Designing a minibinder for a Mycolicibacterium STAS domain-containing protein

Target sequence: MHWGRTGVLVSVAGRINAANADRFISRVHCAACGDWLVVDVTALESIDNSGISALDAINIRCERIGVRWALVAGDVVQHAVRHCGLNTVVPISASLTEALVSVQGHPSRQ

Starting binder sequence: MESKKKFLKSLEELIKKLRKYLKELEENGDSEAASKYAILLRQAEYLLEAFKVTGKFPLKVWIGGDGSEHEFSYEKVKKIVEEFLKQ

Predicted complex (target, then binder):
């Protein structure tokens, strides 16, 4: 189903950890109701292994339901994702503009 | 589309006023008010950027973390912009 160009922006600040990762996942899953999703974590102060696992879960669901998505992350989160080996599957952008452009295209599915 | 173009101009004006007001709040050390208006500014900036890139406003913009959650839709932000600029 690819005729619409509707989407959702999710912006996360503070911390994602074991105490709130499930809530974060649930909110993103509920927000993934259009054709694209951008999750902006540049305001995030820290992310632990539970937060990294949440990003993986988001990616798996977006692939399953056909939602194009991108993660906007600063250097700290990009490093954490790379360290955990998720940089090849999580579609990371360095800016909101880059992420928004990336989710408009069809042929470069991640 | 005149109404979309008019709303974009209003949104840009809101962003300018919010940036100025936020700077004043920060200079005066009013951290609580600054946090409140920073959230509104971030929402407005996201709507503008999304429209510039995609030609459409997103269905939702959600801001959360640290136990606080703010969900805004295009319609909610439009209402805020319209009320702010009626003054």

All structures and outcomes here are model predictions, untested by experiment.

1. Problem: How does K60V look for predicted binding, compared with the starting template? Solution: Very promising; it improves greatly and becomes the template. In the binder's first strand, K60 lay against target V8 and hydrogen-bonded to L9's backbone. The pose shifts: V60 packs on L9, while binder L59 takes over both former contacts. Valine probably suits this pairing because it favors strands and is nonpolar.

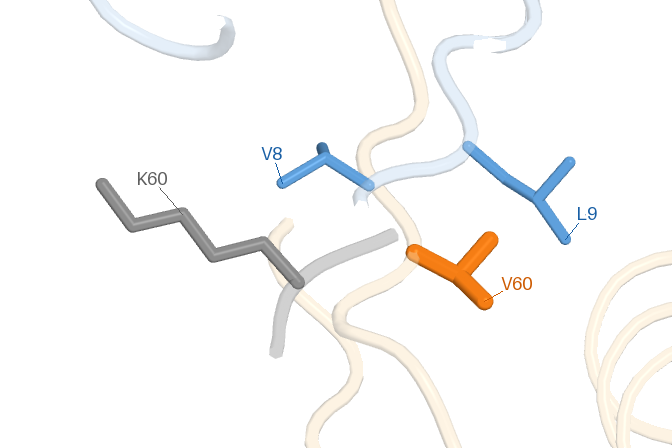
K60V near target V8 and L9, with the old side chain gray, the new one orange and the target blue. These views use one predicted model apiece and draw its polar contacts as dashes; the text follows the consensus of the predictions, so the two can differ.

2. Problem: How is predicted binding affected by A50I? Solution: Very negatively, so the template stays. In the binder's second helix, A50 touches target L100, and isoleucine also reaches L9. However, binder E49 loses L100, and L59 loses its backbone bond to target G7. The extra bulk may fit this template poorly.

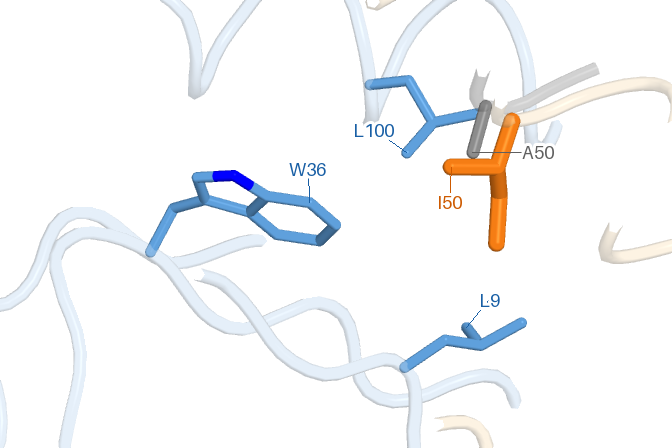
A50I with target L9, W36 and L100.

3. Problem: Do G64V, G65L and E71W leave predicted binding better or worse? Solution: Worse; the template stays. At the first strand's end, position 64 still only grazes target A13, while loop residue L65 gains V12, I16 and F24. In the second strand, W71 trades a salt bridge with target R27 for contact with A31. Losing that charge pair may outweigh the added packing, though no edit is isolated.

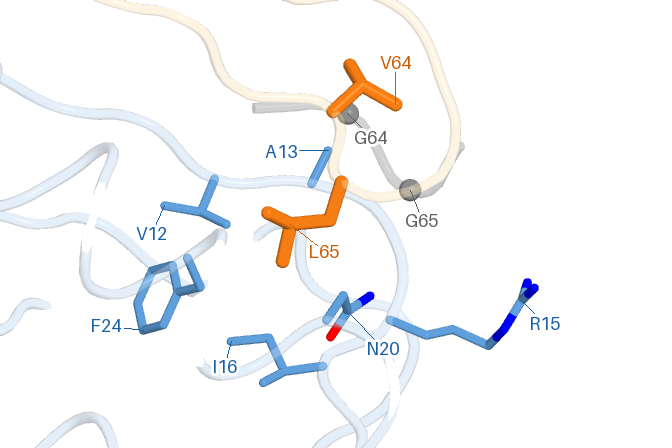
G64V and G65L near target V12, A13, I16 and F24, with the old binder overlaid on the new pose.

4. Problem: Is the Y46E, T54N, G65K variant a predicted improvement or regression? Solution: A severe regression, and it is dropped. The model cannot place this binder reliably, so its contacts are unknown. In the template's second helix, Y46 packs against target L9, S11, D40 and L96, and T54 against Q104. Replacing the ring with a negative charge near D40 is a plausible culprit.

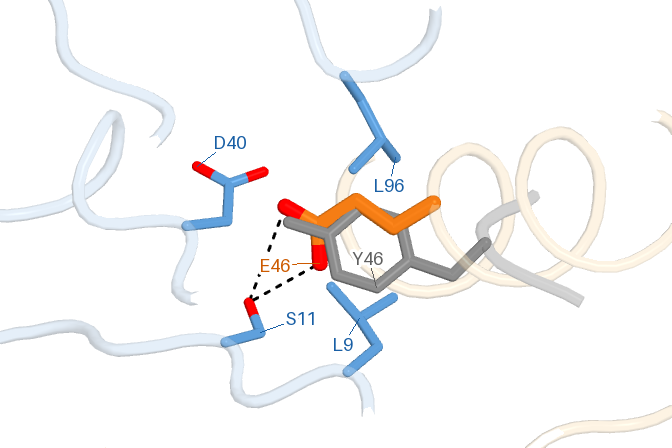
Y46E with target L9, S11, D40 and L96.

5. Problem: Only predicted improvements merit testing, so does K56L, L59V, V60A qualify? Solution: It doesn't; expected binding falls sharply, and the template stays. Loop residue L56 gains packing on target R5. In the first strand, V59 loses target V8 and the backbone bond to G7, and A60 scarcely reaches L9. The shorter side chains probably cover the target's strand too thinly.

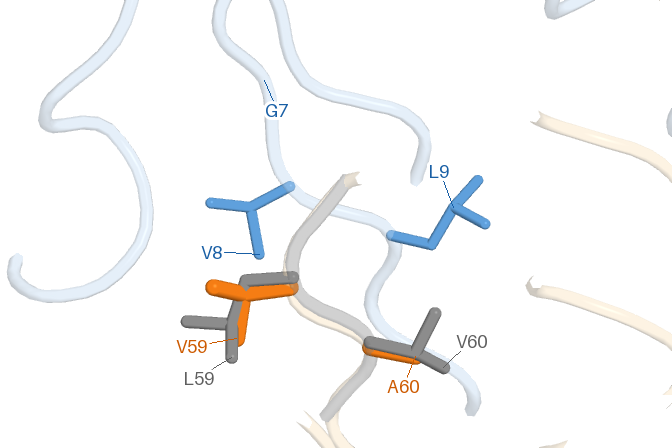
L59V and V60A with target G7, V8 and L9.

6. Problem: How would you describe the predicted impact of Y46E, W62Q and E71D? Solution: Strongly negative, so none is kept. E46 still touches target L9 and L96, but the tyrosine's hydrogen bond to D40 gives way to neighboring like charges. Q62 makes less contact with target S11 and A13, while D71 preserves the R27 salt bridge. Both Y46E variants fare badly, suggesting repulsion, although each carries other edits.

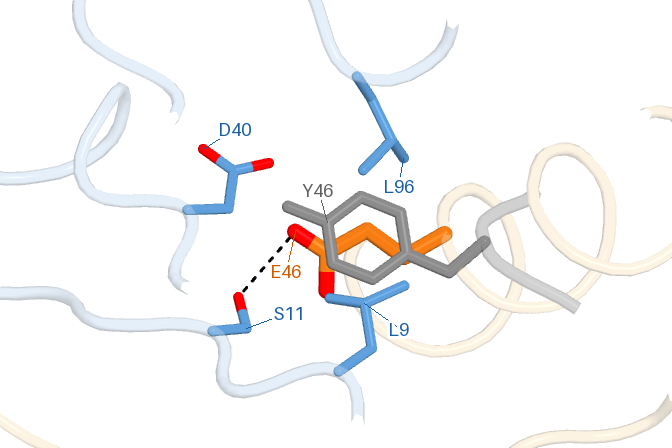
Y46E beside target L9, S11, D40 and L96.

7. Problem: How do K52R, V61I and G65P look for predicted binding? Solution: Promising; it improves, and all three enter the template. In the first strand, I61 keeps valine's packing on target V10 and R27 and its backbone bonds, and adds V8. P65 rests on target A13, which glycine only brushed, while helix position 52 makes no lasting contact. Fuller packing or a stiffer loop may explain the gain.

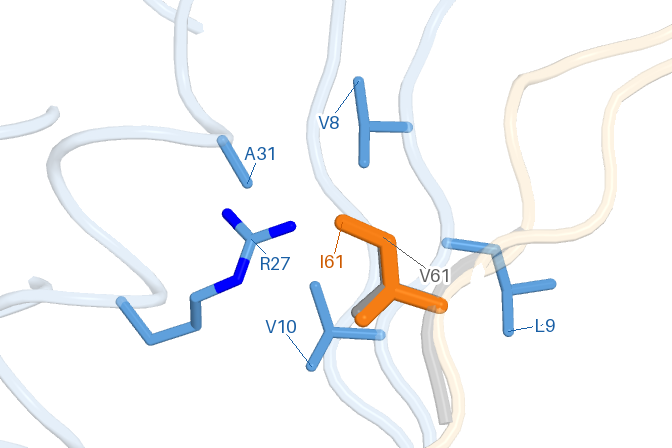
V61I with target V8, L9, V10 and R27.

8. Problem: How is predicted binding affected by S3E, F57P and P58A? Solution: Positively, and this becomes the template. E3 in the first helix and P57 in the loop before the first strand now pack on target W3, as do binder F7 and F51. A58 retains proline's contact with target W36. Enclosing W3's large ring is the likely benefit, but the edits' shares are unknown.

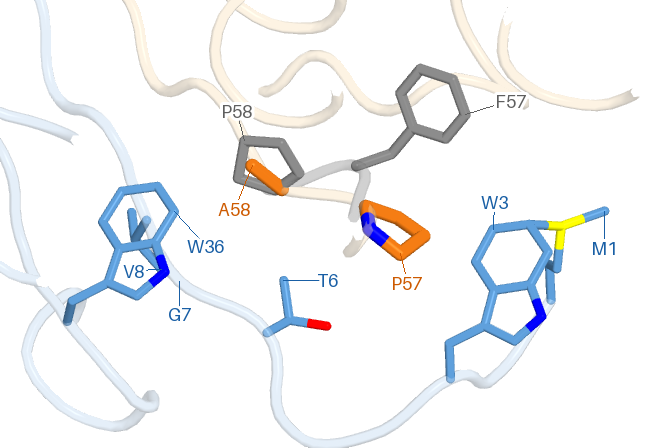
F57P and P58A with target W3, T6 and W36.

9. Problem: Do L41H, W62H and Q87N leave predicted binding better or worse? Solution: Neither; it looks about equal, so the template stays. Helix position 41 and terminal position 87 have no stable target contact. H62 replaces tryptophan's packing on target S11 with a hydrogen bond, while binder I61 loses target V10. These changes may roughly cancel.

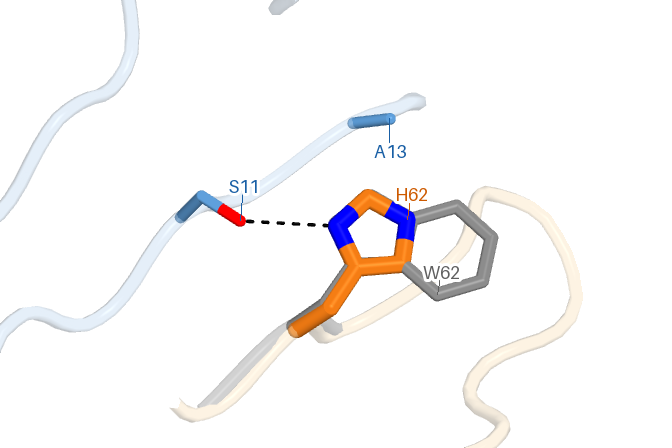
W62H with target S11 and A13.

10. Problem: Is the F51W, A58V, I61S variant a predicted improvement or regression? Solution: A major regression, and it is discarded. No reliable binding arrangement emerges. In the template, F51 meets target W3, A58 meets W36, and I61 covers V8, V10 and R27. Serine would remove much of that cover, and the two larger side chains may crowd the tryptophans, but the causes cannot be separated.

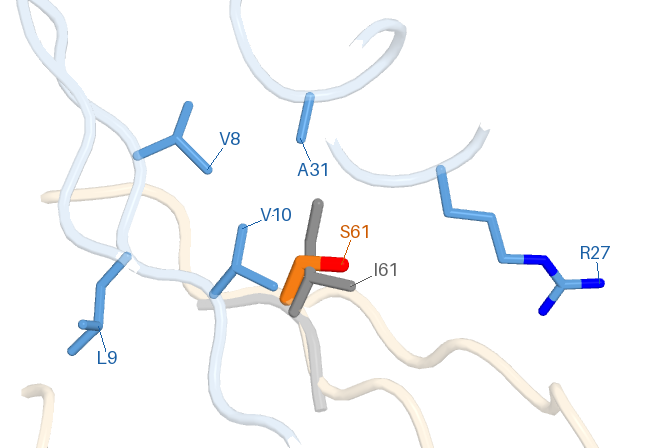
I61S with target V8, V10 and R27.

11. Problem: Does I63S qualify as a predicted improvement? Solution: It doesn't; expected binding goes down, and the template stays. This first-strand position keeps its backbone bonds to target S11 and A13 and still touches V12, but loses V10 and R27. This single edit suggests that strand pairing needs nonpolar side-chain packing to support it.

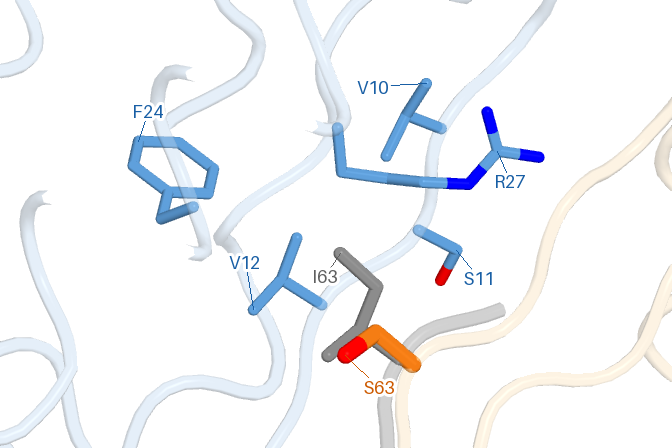
I63S with target V10, S11, V12 and R27.

12. Problem: How would you describe the predicted impact of A50I on the current template? Solution: Negligible, most likely, so it is not kept. Isoleucine adds target L9 and W36 to alanine's L100 contact. Binder L59 again loses its bond to target G7, so that alone cannot explain trial 2. This time binder E49 does not lose contact with L100, suggesting that tolerance for bulk depends on the surroundings.

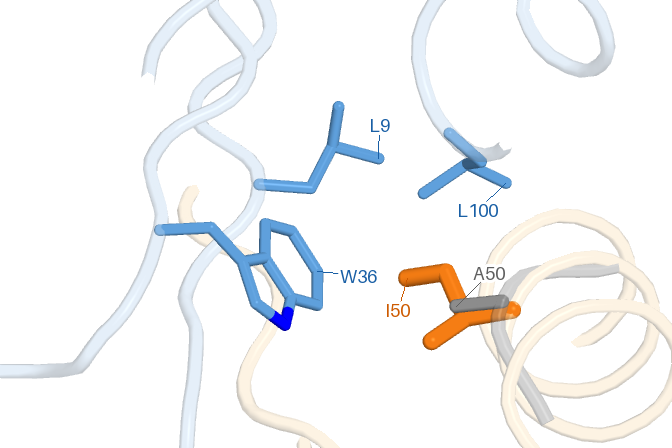
A50I beside target L9, W36 and L100.

13. Problem: How does L41H alone look for predicted binding? Solution: Unremarkable; it is essentially unchanged, and the template stays. Neither side chain at this second-helix position holds a contact with the target, which probably explains the indifference.

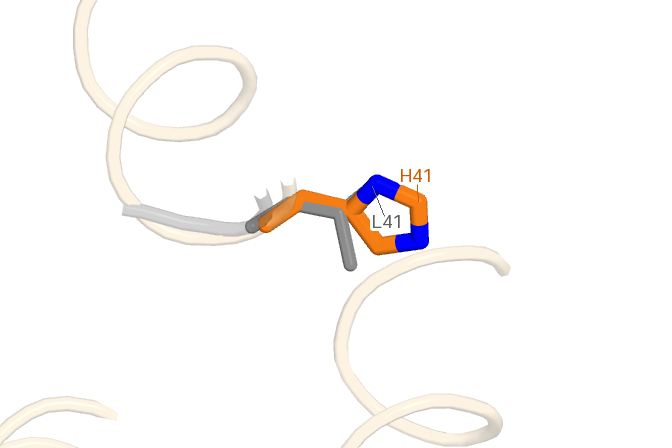
L41H, with no target residue near enough to draw.

14. Problem: How is predicted binding affected by L8R, K56R and G64A? Solution: It isn't, really, so the template stays. Loop position 56 exchanges a salt bridge with target D35 for packing on W3 and a hydrogen bond to its backbone, apparently an even trade. First-helix position 8 makes no regular contact, and A64, like glycine, just skims target A13.

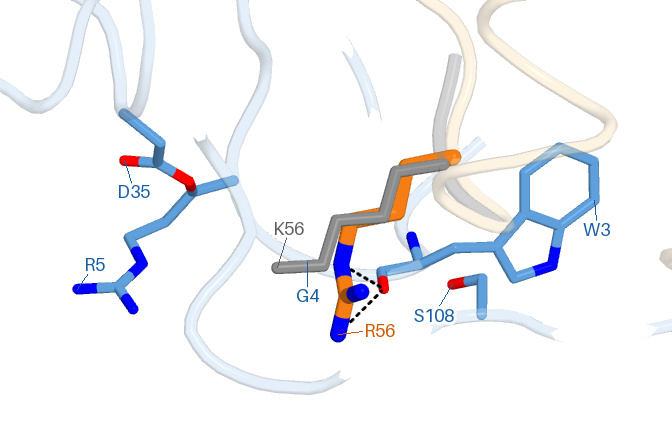
K56R with target W3, R5 and D35.

15. Problem: Do M1S, W62H and G64A leave predicted binding better or worse? Solution: Better, and all three join the template. H62 again hydrogen-bonds to target S11, A64 hardly meets A13, and terminal S1 forms no lasting contact. Binder Y46, P57 and P65 gain contacts with target D40, T6 and G14, respectively. W62H and G64A each appeared in a neutral variant, so the gain may reflect their combination or M1S; the contacts do not settle it.

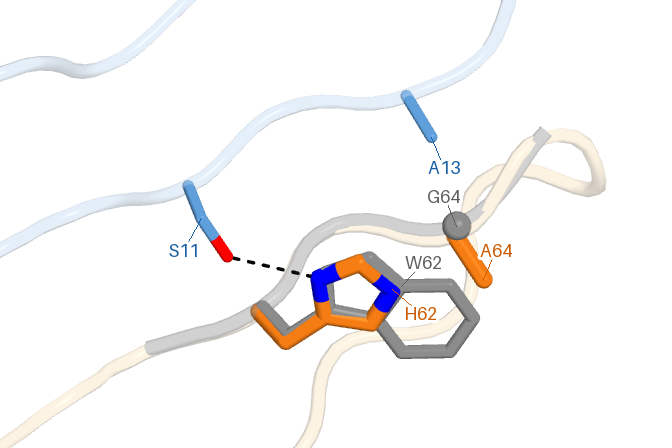
W62H and G64A with target S11 and A13.

16. Problem: Is the F51Y, V53L, P57D variant a predicted improvement or regression? Solution: A large regression; the template stays. Y51 and D57 both lose target W3, as does binder K4, and position 57 no longer bonds to target T6. In the second helix, L53 keeps target L100 but swaps V101 for T97. More polar residues probably disrupt the nest around W3, though V53L may contribute.

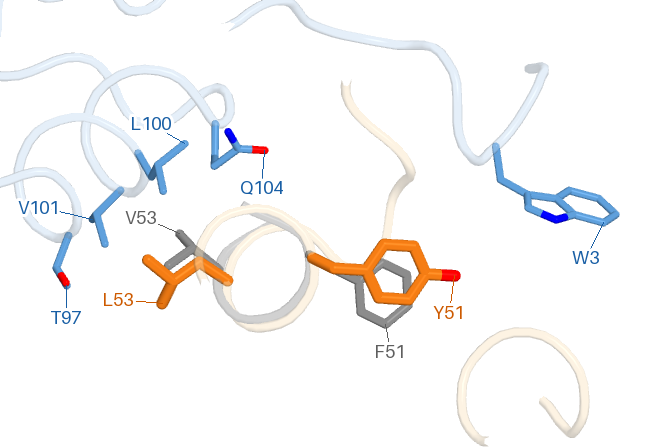
F51Y and V53L with target W3, T97, L100 and V101.

The best design comes from trial 15 and is predicted to bind far better than the start. It carries M1S, S3E, K52R, F57P, P58A, K60V, V61I, W62H, G64A and G65P.

Final binder sequence: SEEKKKFLKSLEELIKKLRKYLKELEENGDSEAASKYAILLRQAEYLLEAFRVTGKPALVIHIAPDGSEHEFSYEKVKKIVEEFLKQ

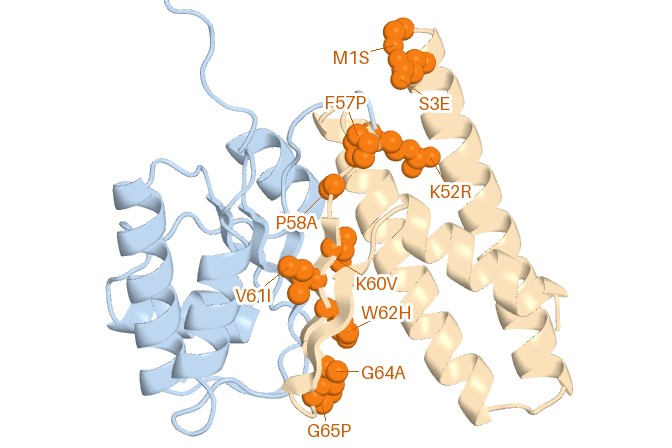
The final complex, with the target pale blue, the binder pale orange and side chains changed from the start as orange spheres.

The predictions favor a binder strand paired along target G7 to A13, with substantial nonpolar side chains at binder L59, V60, I61 and I63. V60 and I63 have the clearest support, from single edits. Histidine at binder 62 can hydrogen-bond to target S11, and proline at 65 fits against A13 and G14.

On the binder's second helix, the models favor tyrosine at 46, covering target L9 and L96 while bonding to D40, and compact A50 and V53 against L100. Nonpolar F7, F51 and P57 surround target W3, while acidic E69 and E71 complement target R27.

The predictions argue against shrinking the strand's packing residues, placing negative charge near target D40, or making binder 51 and 57 more polar, although much of this evidence comes from combined edits. Extra bulk at binder 50 brings no predicted benefit.